# Mutating a nanobody against a VOC domain-containing protein

Our target is a VOC domain-containing protein, with this sequence: MIAYVTVGANDIARAERFYSAFLPALGYVLERYHGDLSYILPRQAGQSFAPPDFYVKSPFDGGAAVPGNGNMTAFEASGQAQVRALHAAALAAGGADEGQPGFRDAYGPHFYVGYLRDPDGNKIALFSSNPADPGRDG

We start from this nanobody, numbered sequentially along the chain: QLQLVESGGGLVQAGGSMRLSCAASRNIASFFVGWHRQAPGKQRELVAKIYRTSTSYADSVKGRFTISRDNTKNTVYLQMNSLKVEDTAVYYCAAWKPALPGAYWGQGTQVTVSS

Predicted complex (target, then binder):
């Protein structure tokens, strides 16, 4: 299992505004930690493990944070409506659009995804595969 | 800020048992939590740590000490059995995140093992 994921930020306060626009609605709790950000999704009763933590940090070597080509972090939403709402909230909080919420022909008929760039260029996906929502073909 | 408070230390005879507690001021399920000890004139050493369900121990305490957690009470325990005079030290609780620098420390609790 993945224990944690990190993304680099050049301005922690700016990154906090972006990630705090949507991560709390997905159940994440922000824990500030010695100037870095730790977003945790608490373990529910009956779960063997908590979901992976998401860290936002200055690079260890002190250099500029740079996004990796082909890297992406995806967050699961409860449904298609939440994907749309949180994608819009992330844009309003300083993100950039990297693909509007919707279906993609290359993916399954219930996979509904929106893509973003955070303020440092890190790619983020918000998605849902909730079978209670309409699929691509109805 | 995370605050850690150790308790349960004191005087115990060699061969005896003692349980230390580390109470956290908030949820620590996402932290490494470790017990360190510092004997007089010695460097502080990690003796046990827990992260999620994973535990590890220093060779000097393996088989005698057991670290555990109670997430409903935000508390981590160190059960110390078959105590030796060499286990005499101030025991500190620490908590830290993987891959983020820094740690939070308690003030320590004295354990004295008499022969």

Every structure and binding effect here is predicted by a model, and none is an experimental finding.

## Around the target's E31 and Y33

We begin in the binder's CDR1 with F31Y, and the predicted effect is positive. The phenylalanine rests against the target's Y33. Tyrosine keeps that contact and also lies against the target's E31, forming a hydrogen bond with it. The added hydroxyl probably suits a spot where an aromatic ring and a carboxylate sit side by side. This design becomes the parent, the best so far, on which we make the next mutation.

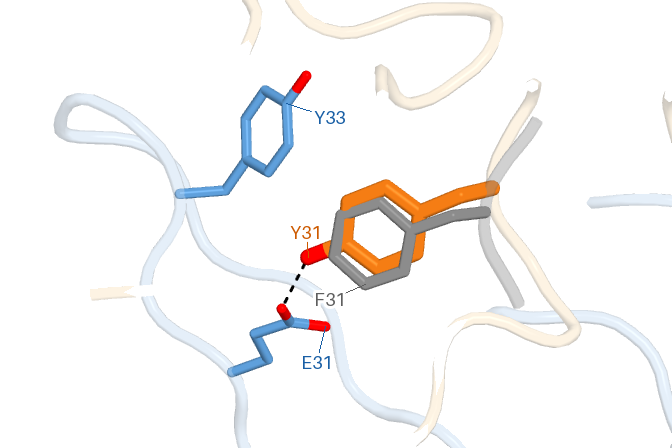
F31Y beside target E31 and Y33, with the old side chain in gray, the new one in orange and the target's residues in blue. Dashes in these pictures mark polar contacts in a single prediction; a bond that most other predictions lack is treated as absent in the text.

Next comes Y31K/G102A, in CDR1 and CDR3, which falls far behind in the prediction. In the parent, the binder's Y31 engages the target's E31 and Y33, while G102 makes a backbone hydrogen bond to that same Y33. The variant cannot be placed on the target with confidence, so we have no new contacts to read. Losing the ring could matter, as could losing glycine's backbone freedom, but this round cannot separate them. We keep the parent.

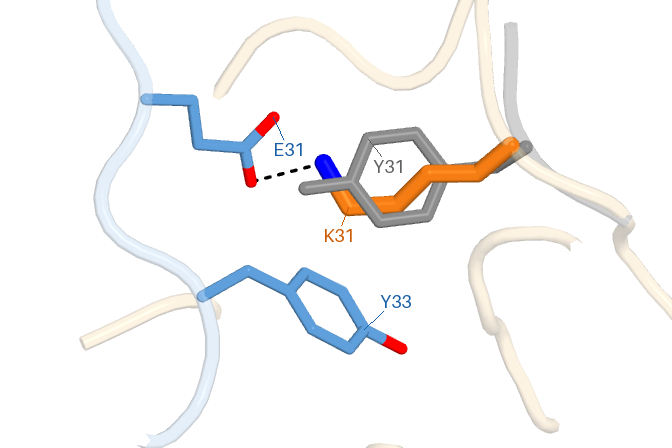
Y31K, shown with target E31 and Y33.

With A103M in CDR3, the prediction is essentially unchanged. Alanine only grazes the target's Y33 and H34, and methionine, for all its length, does no more. Extra hydrophobic bulk seems to find nothing to hold here, and alanine stays.

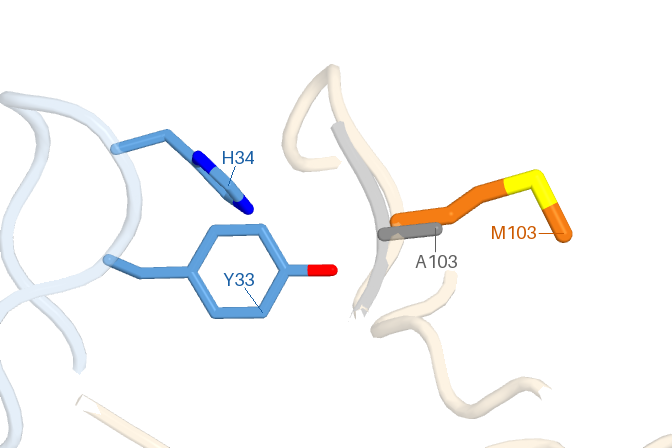
A103M near the target's Y33 and H34.

## From the target's N-terminal strand to E31 and F60

P98I, also in CDR3, is expected to hurt badly. The proline sits against the target's Y4, and with isoleucine there is no reliable model of the complex. Both side chains are nonpolar, so we might infer that proline contributes shape as well, its ring restraining the backbone in a conformation that fits. P98 remains.

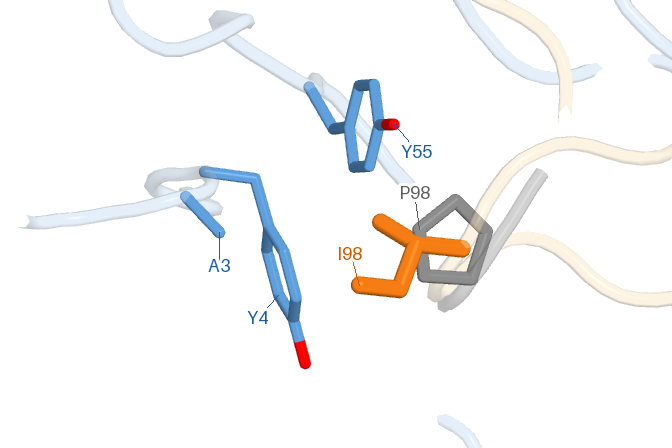
P98I with target A3, Y4 and Y55.

Back in CDR1, R26Y comes out about level with the parent in the prediction. Arginine lies against the target's E31 and forms a salt bridge with it. Tyrosine also lies against E31, offering a hydrogen bond instead. One polar interaction apparently stands in for the other, which suggests that the charge at this position is dispensable. With nothing gained, we retain arginine.

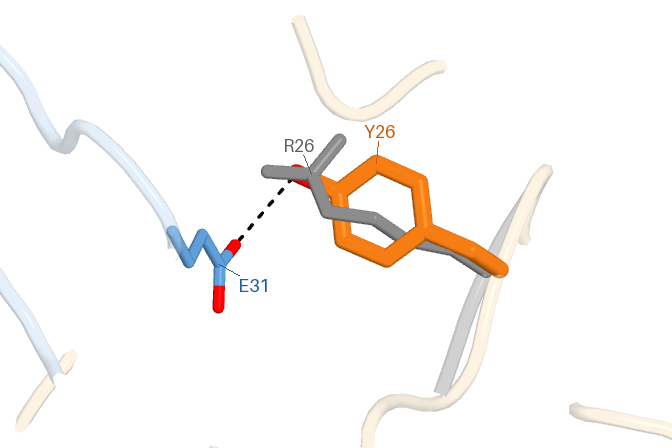
R26Y next to the target's E31.

Now we try P101K in CDR3, and it comes out ahead in the prediction. This proline only brushes the target's Y33, H34 and D36, whereas lysine settles against the target's F60. The hydrocarbon part of a lysine can lie along an aromatic ring, so it can be useful without an acidic partner.

Contacts shift elsewhere too. In CDR2, Y51 now meets the target's A3 and R52 hydrogen-bonds to the backbone of the target's A50, while the binder's A99 loses contact with the target's Y55. The benefit may therefore come partly from a change in how the whole nanobody sits. K101 goes into the parent.

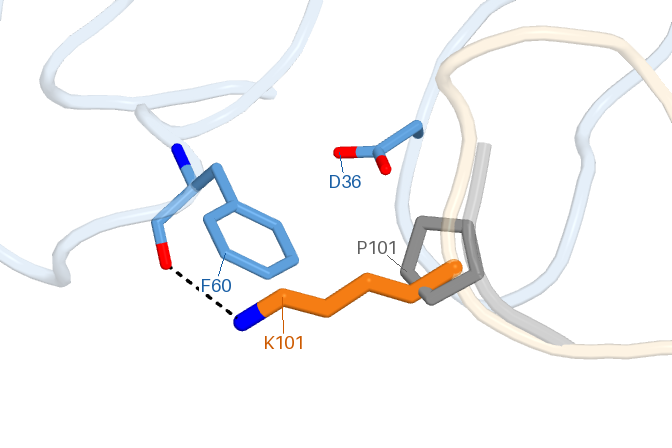
P101K with target D36 and F60.

For Y51H in CDR2, the predicted effect is negative. Tyrosine leans on the target's A3, but the smaller, more polar histidine finds no lasting contact. A salt bridge appears between the binder's K97 and the target's D53 without making up the difference. The larger ring is probably needed to reach A3, and we keep it.

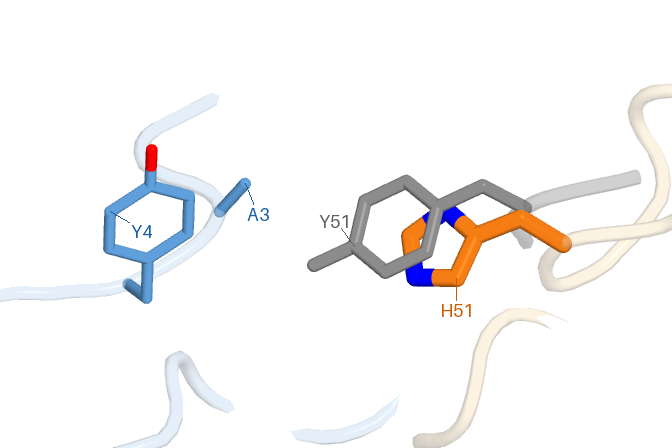
Y51H beside target A3 and Y4.

## The target's loops and neighboring strands

A29E/F32V changes two CDR1 residues, and the pair is expected to help. Neither original side chain has a steady partner on the target. Afterwards, E29 forms a salt bridge with the target's R43, while V32 still has no partner. The binder's S30 also comes to rest against the target's I40, and its R26 loses some close contact with the target's E31.

The new charge pair is the tempting explanation. However, the mutations arrive together, and a smaller residue at position 32 could alter how the loop sits. We carry both forward.

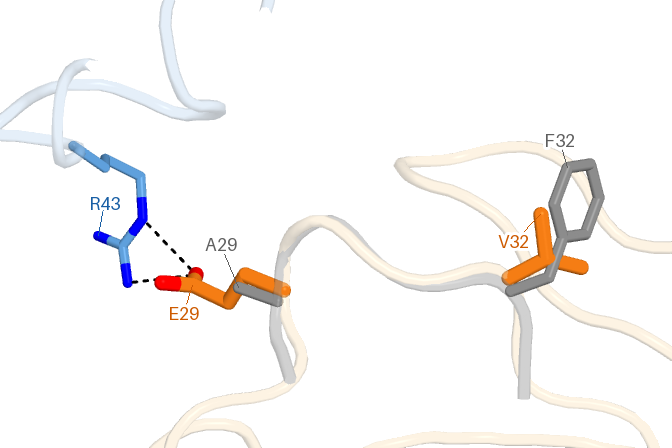
A29E/F32V, shown with the target's R43.

L100P in CDR3 has a strongly negative predicted effect. Leucine nestles among the target's Y33, D36, Y55 and K57, and the proline variant has no dependable placement at all. Proline has less reach, lacks a backbone NH and restricts the loop, so it may both empty this niche and distort the surrounding residues. Leucine stays.

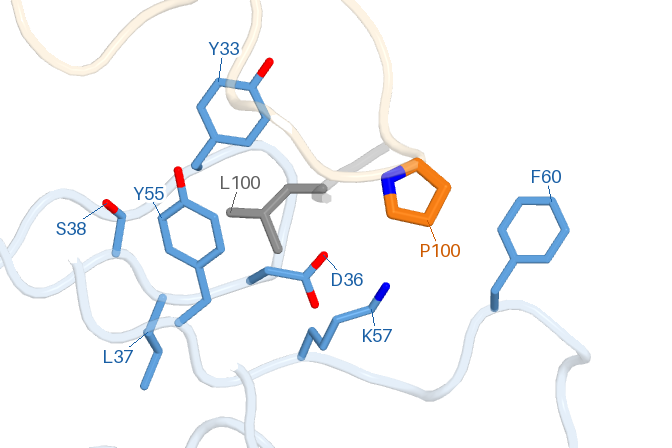
L100P laid onto the parent's pose, among target residues including Y33, D36, Y55 and K57.

R52K/Y104L, spanning CDR2 and CDR3, comes out behind in the prediction. Lysine preserves arginine's contact with the target's A3 but loses the hydrogen bond to the backbone of A50. At position 104, tyrosine lies against the target's Y33 and H34, and leucine holds on to neither. Either loss could account for the result, and neither mutation is kept.

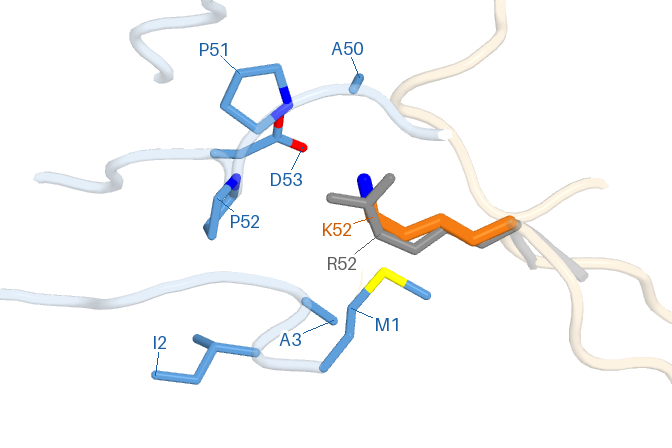
R52K with target residues including A3, A50, P51 and D53.

Changing position 52 alone, with R52Y, is expected to hurt. Tyrosine moves to the target's M1 and F49, giving up both A3 and the A50 hydrogen bond. The binder's S30 leaves the target's I40, and both S30 and K97 pick up polar contacts with the target's D53. Both replacements of R52 lose the bond to A50, so arginine's long reach to that backbone plausibly matters. The parent stands.

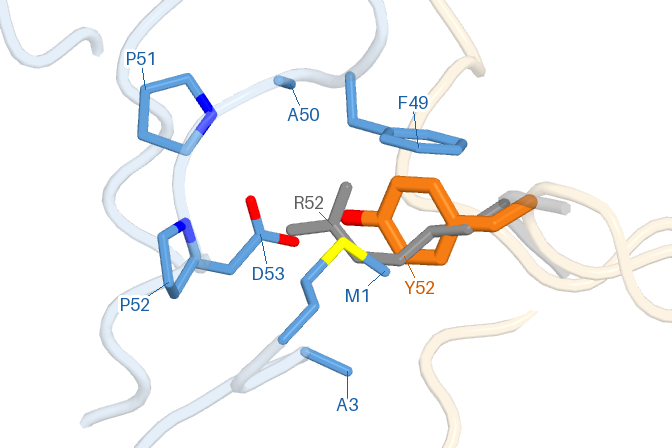
R52Y with target residues including M1, A3, F49 and A50.

## The strand surface at the target's E31, S38 and Y55

We turn to K97M in CDR3, where the predicted effect is negative. Lysine lies along the target's Y33, S38 and Y55, forming a salt bridge with E31 and a hydrogen bond with S38. Methionine covers much the same surface and keeps the backbone hydrogen bond to Y33, but loses the salt bridge and the S38 bond. Elsewhere, the binder's P98 comes off the target's Y55, and its S30 bonds to the target's D53. Filling the space seems to be only part of lysine's job, and we keep it.

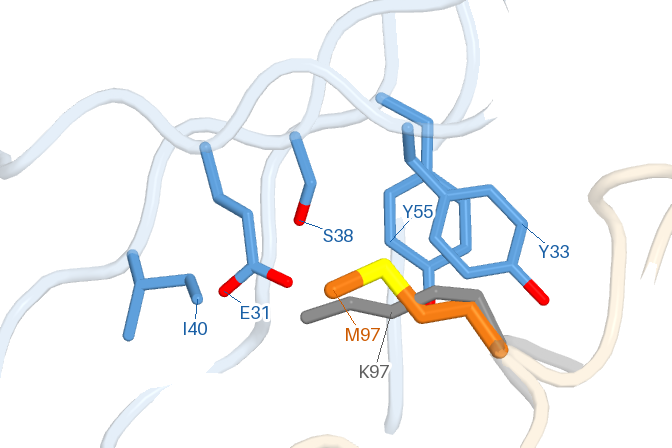
K97M among target E31, Y33, S38, I40 and Y55.

K97R preserves the charge, and it trails the parent in the prediction. Arginine forms salt bridges with the target's E31 and D53 and keeps the backbone bond to Y33. It also trades the target's S38 for I40, while the binder's S30 loses I40 and its Y31 loses the target's Y33. The bulkier head group may be displacing CDR1, so that an extra salt bridge still leaves a net loss. Lysine stays.

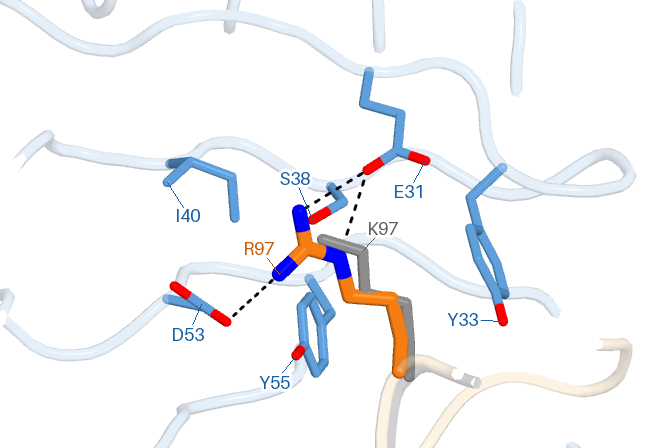
K97R among target E31, Y33, S38, I40, D53 and Y55.

An aromatic option, K97F, is expected to hurt as well. The ring touches the target's E31, Y33, S38, I40 and Y55, but makes none of lysine's polar interactions. The binder's Y31 again loses Y33, and its Y104 exchanges contact with the target's H34 for a hydrogen bond to E31. Taken together, these variants suggest that the site prefers a side chain that is both slender and positive. We leave the parent as it is.

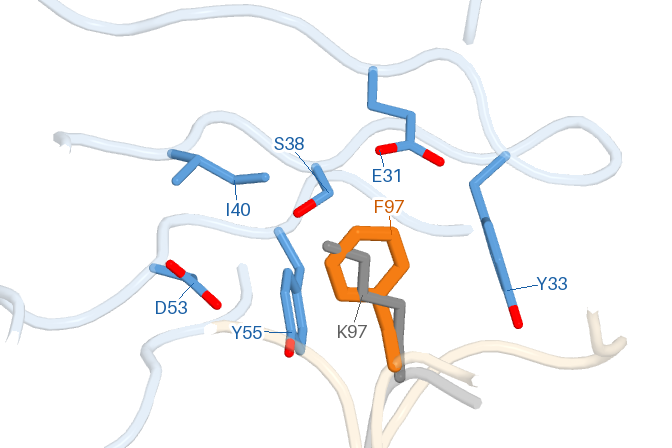
K97F with target E31, Y33, S38, I40, D53 and Y55.

## Where CDR1 and CDR3 share the target

Y31R in CDR1 comes out behind in the prediction. Arginine makes a salt bridge with the target's E31, but gives up tyrosine's contact with Y33. The binder's R26 loses its own bridge to E31, while K97 gains close contact with that glutamate. Since R26 and K97 already pair with E31 in the parent, another positive charge probably just competes for it. We keep the tyrosine.

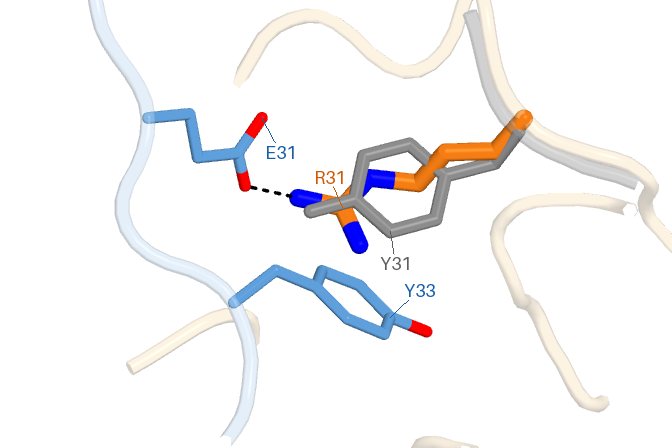
Y31R beside target E31 and Y33.

For E29A/K97R, the predicted effect is negative. Alanine removes the salt bridge to the target's R43. Arginine again pairs with the target's E31 and D53, this time retaining the S38 hydrogen bond. The binder's S30 and Y31 lose the target's I40 and Y33 respectively, and its R52 loses the bond to A50. Because K97R is unfavorable alone, we cannot say what E29A costs. Neither goes forward.

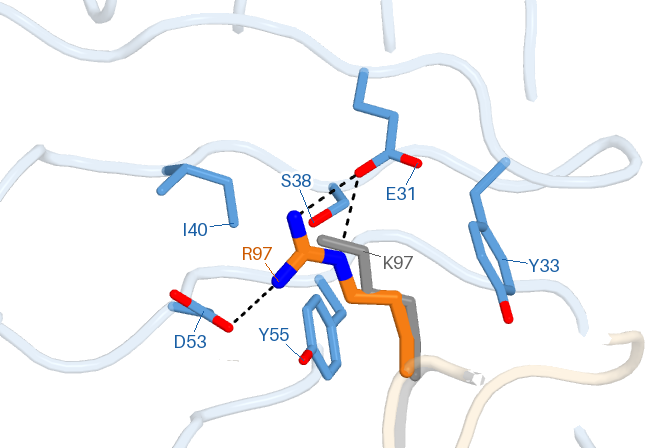
K97R from the E29A/K97R pair, with target E31, Y33, S38, I40, D53 and Y55.

G102Q in CDR3 is expected to hurt. Glutamine keeps the backbone hydrogen bond to the target's Y33, and also rests against and hydrogen-bonds to H34. Along the loop, however, the binder's A99 loses its backbone hydrogen bond to the target's K57. Glycine may allow a loop shape that a side chain disturbs. That would also fit the earlier pair containing G102A, and glycine stays.

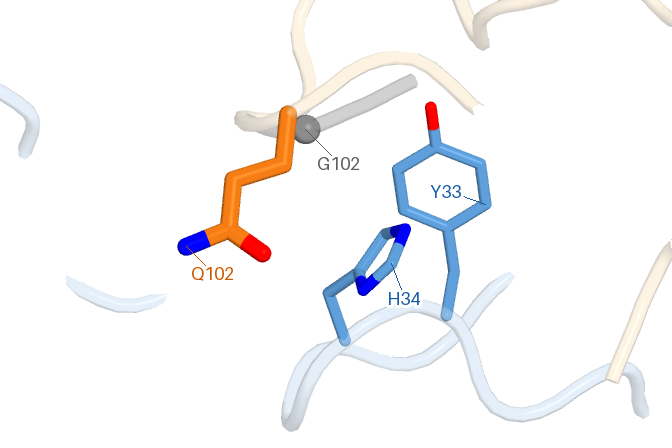
G102Q near target Y33 and H34.

S30T in CDR1 makes no clear difference to the prediction. Serine touches the target's I40, whereas threonine sits against D53 and hydrogen-bonds to it. The binder's E29 gains contact with the target's A50, including a bond to its backbone, and R26 fits more closely against E31. Meanwhile, the binder's R52 and K97 lose close contact with the target's A3 and S38 respectively. The gains and losses appear to cancel, so we keep serine.

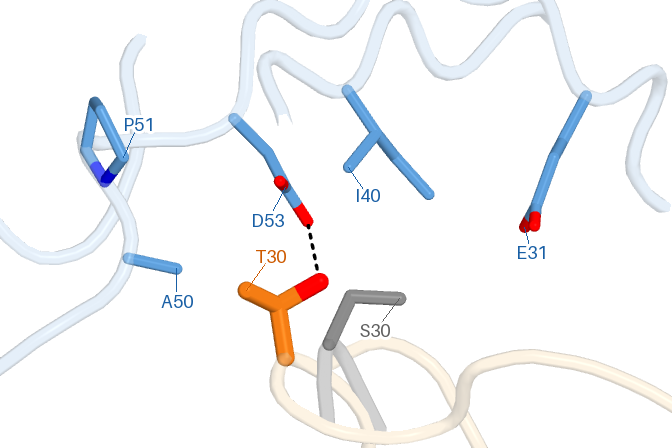
S30T with target E31, I40, A50, P51 and D53.

## The whole interface

The best design carries A29E/F31Y/F32V/P101K. It comes out far ahead of the starting nanobody in the prediction, although confidence in its modelled interface is only moderate.

Here is its sequence: QLQLVESGGGLVQAGGSMRLSCAASRNIESYVVGWHRQAPGKQRELVAKIYRTSTSYADSVKGRFTISRDNTKNTVYLQMNSLKVEDTAVYYCAAWKPALKGAYWGQGTQVTVSS

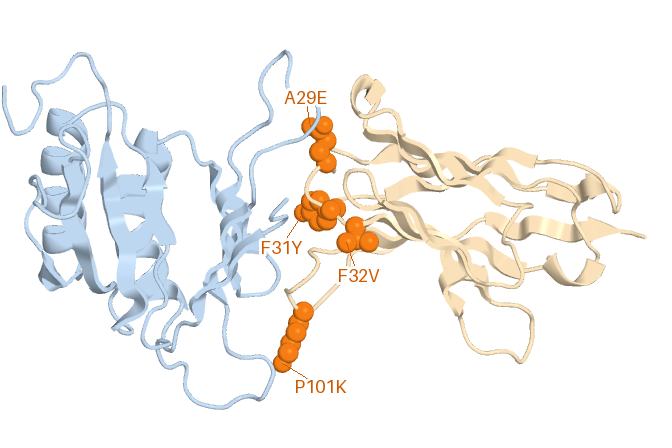
The whole final complex, with the target in pale blue, the binder in pale orange and the side chains that differ from the start as orange spheres.

So what does this target want from a binder? The predictions favor a CDR3 that lies across the target's Y4, Y33 and Y55. That means lysine at 97 to reach the target's E31 and S38, proline at 98, leucine filling the niche at 100 and glycine at 102. At 101 they prefer lysine, which reaches the target's F60, to proline. The binder's Y104 covers Y33 and H34, though it is never tested alone.

In CDR1, they favor tyrosine at 31, with a ring for the target's Y33 and a hydroxyl for its E31. Glutamate at 29, facing the target's R43, is favored together with valine at 32. In CDR2, they prefer tyrosine at 51 against the target's A3, and arginine at 52 reaching the backbone of A50. Binder positions 26, 30 and 103 each tolerate the one alternative tried.

The predictions argue most strongly against isoleucine at 98, proline at 100 and the Y31K/G102A pair. They also disfavor a neutral or bulkier residue at 97, and trading the ring at 31 for a positive charge. More generally, a new salt bridge or hydrogen bond has to be weighed against the contacts that the rest of the binder loses when it forms.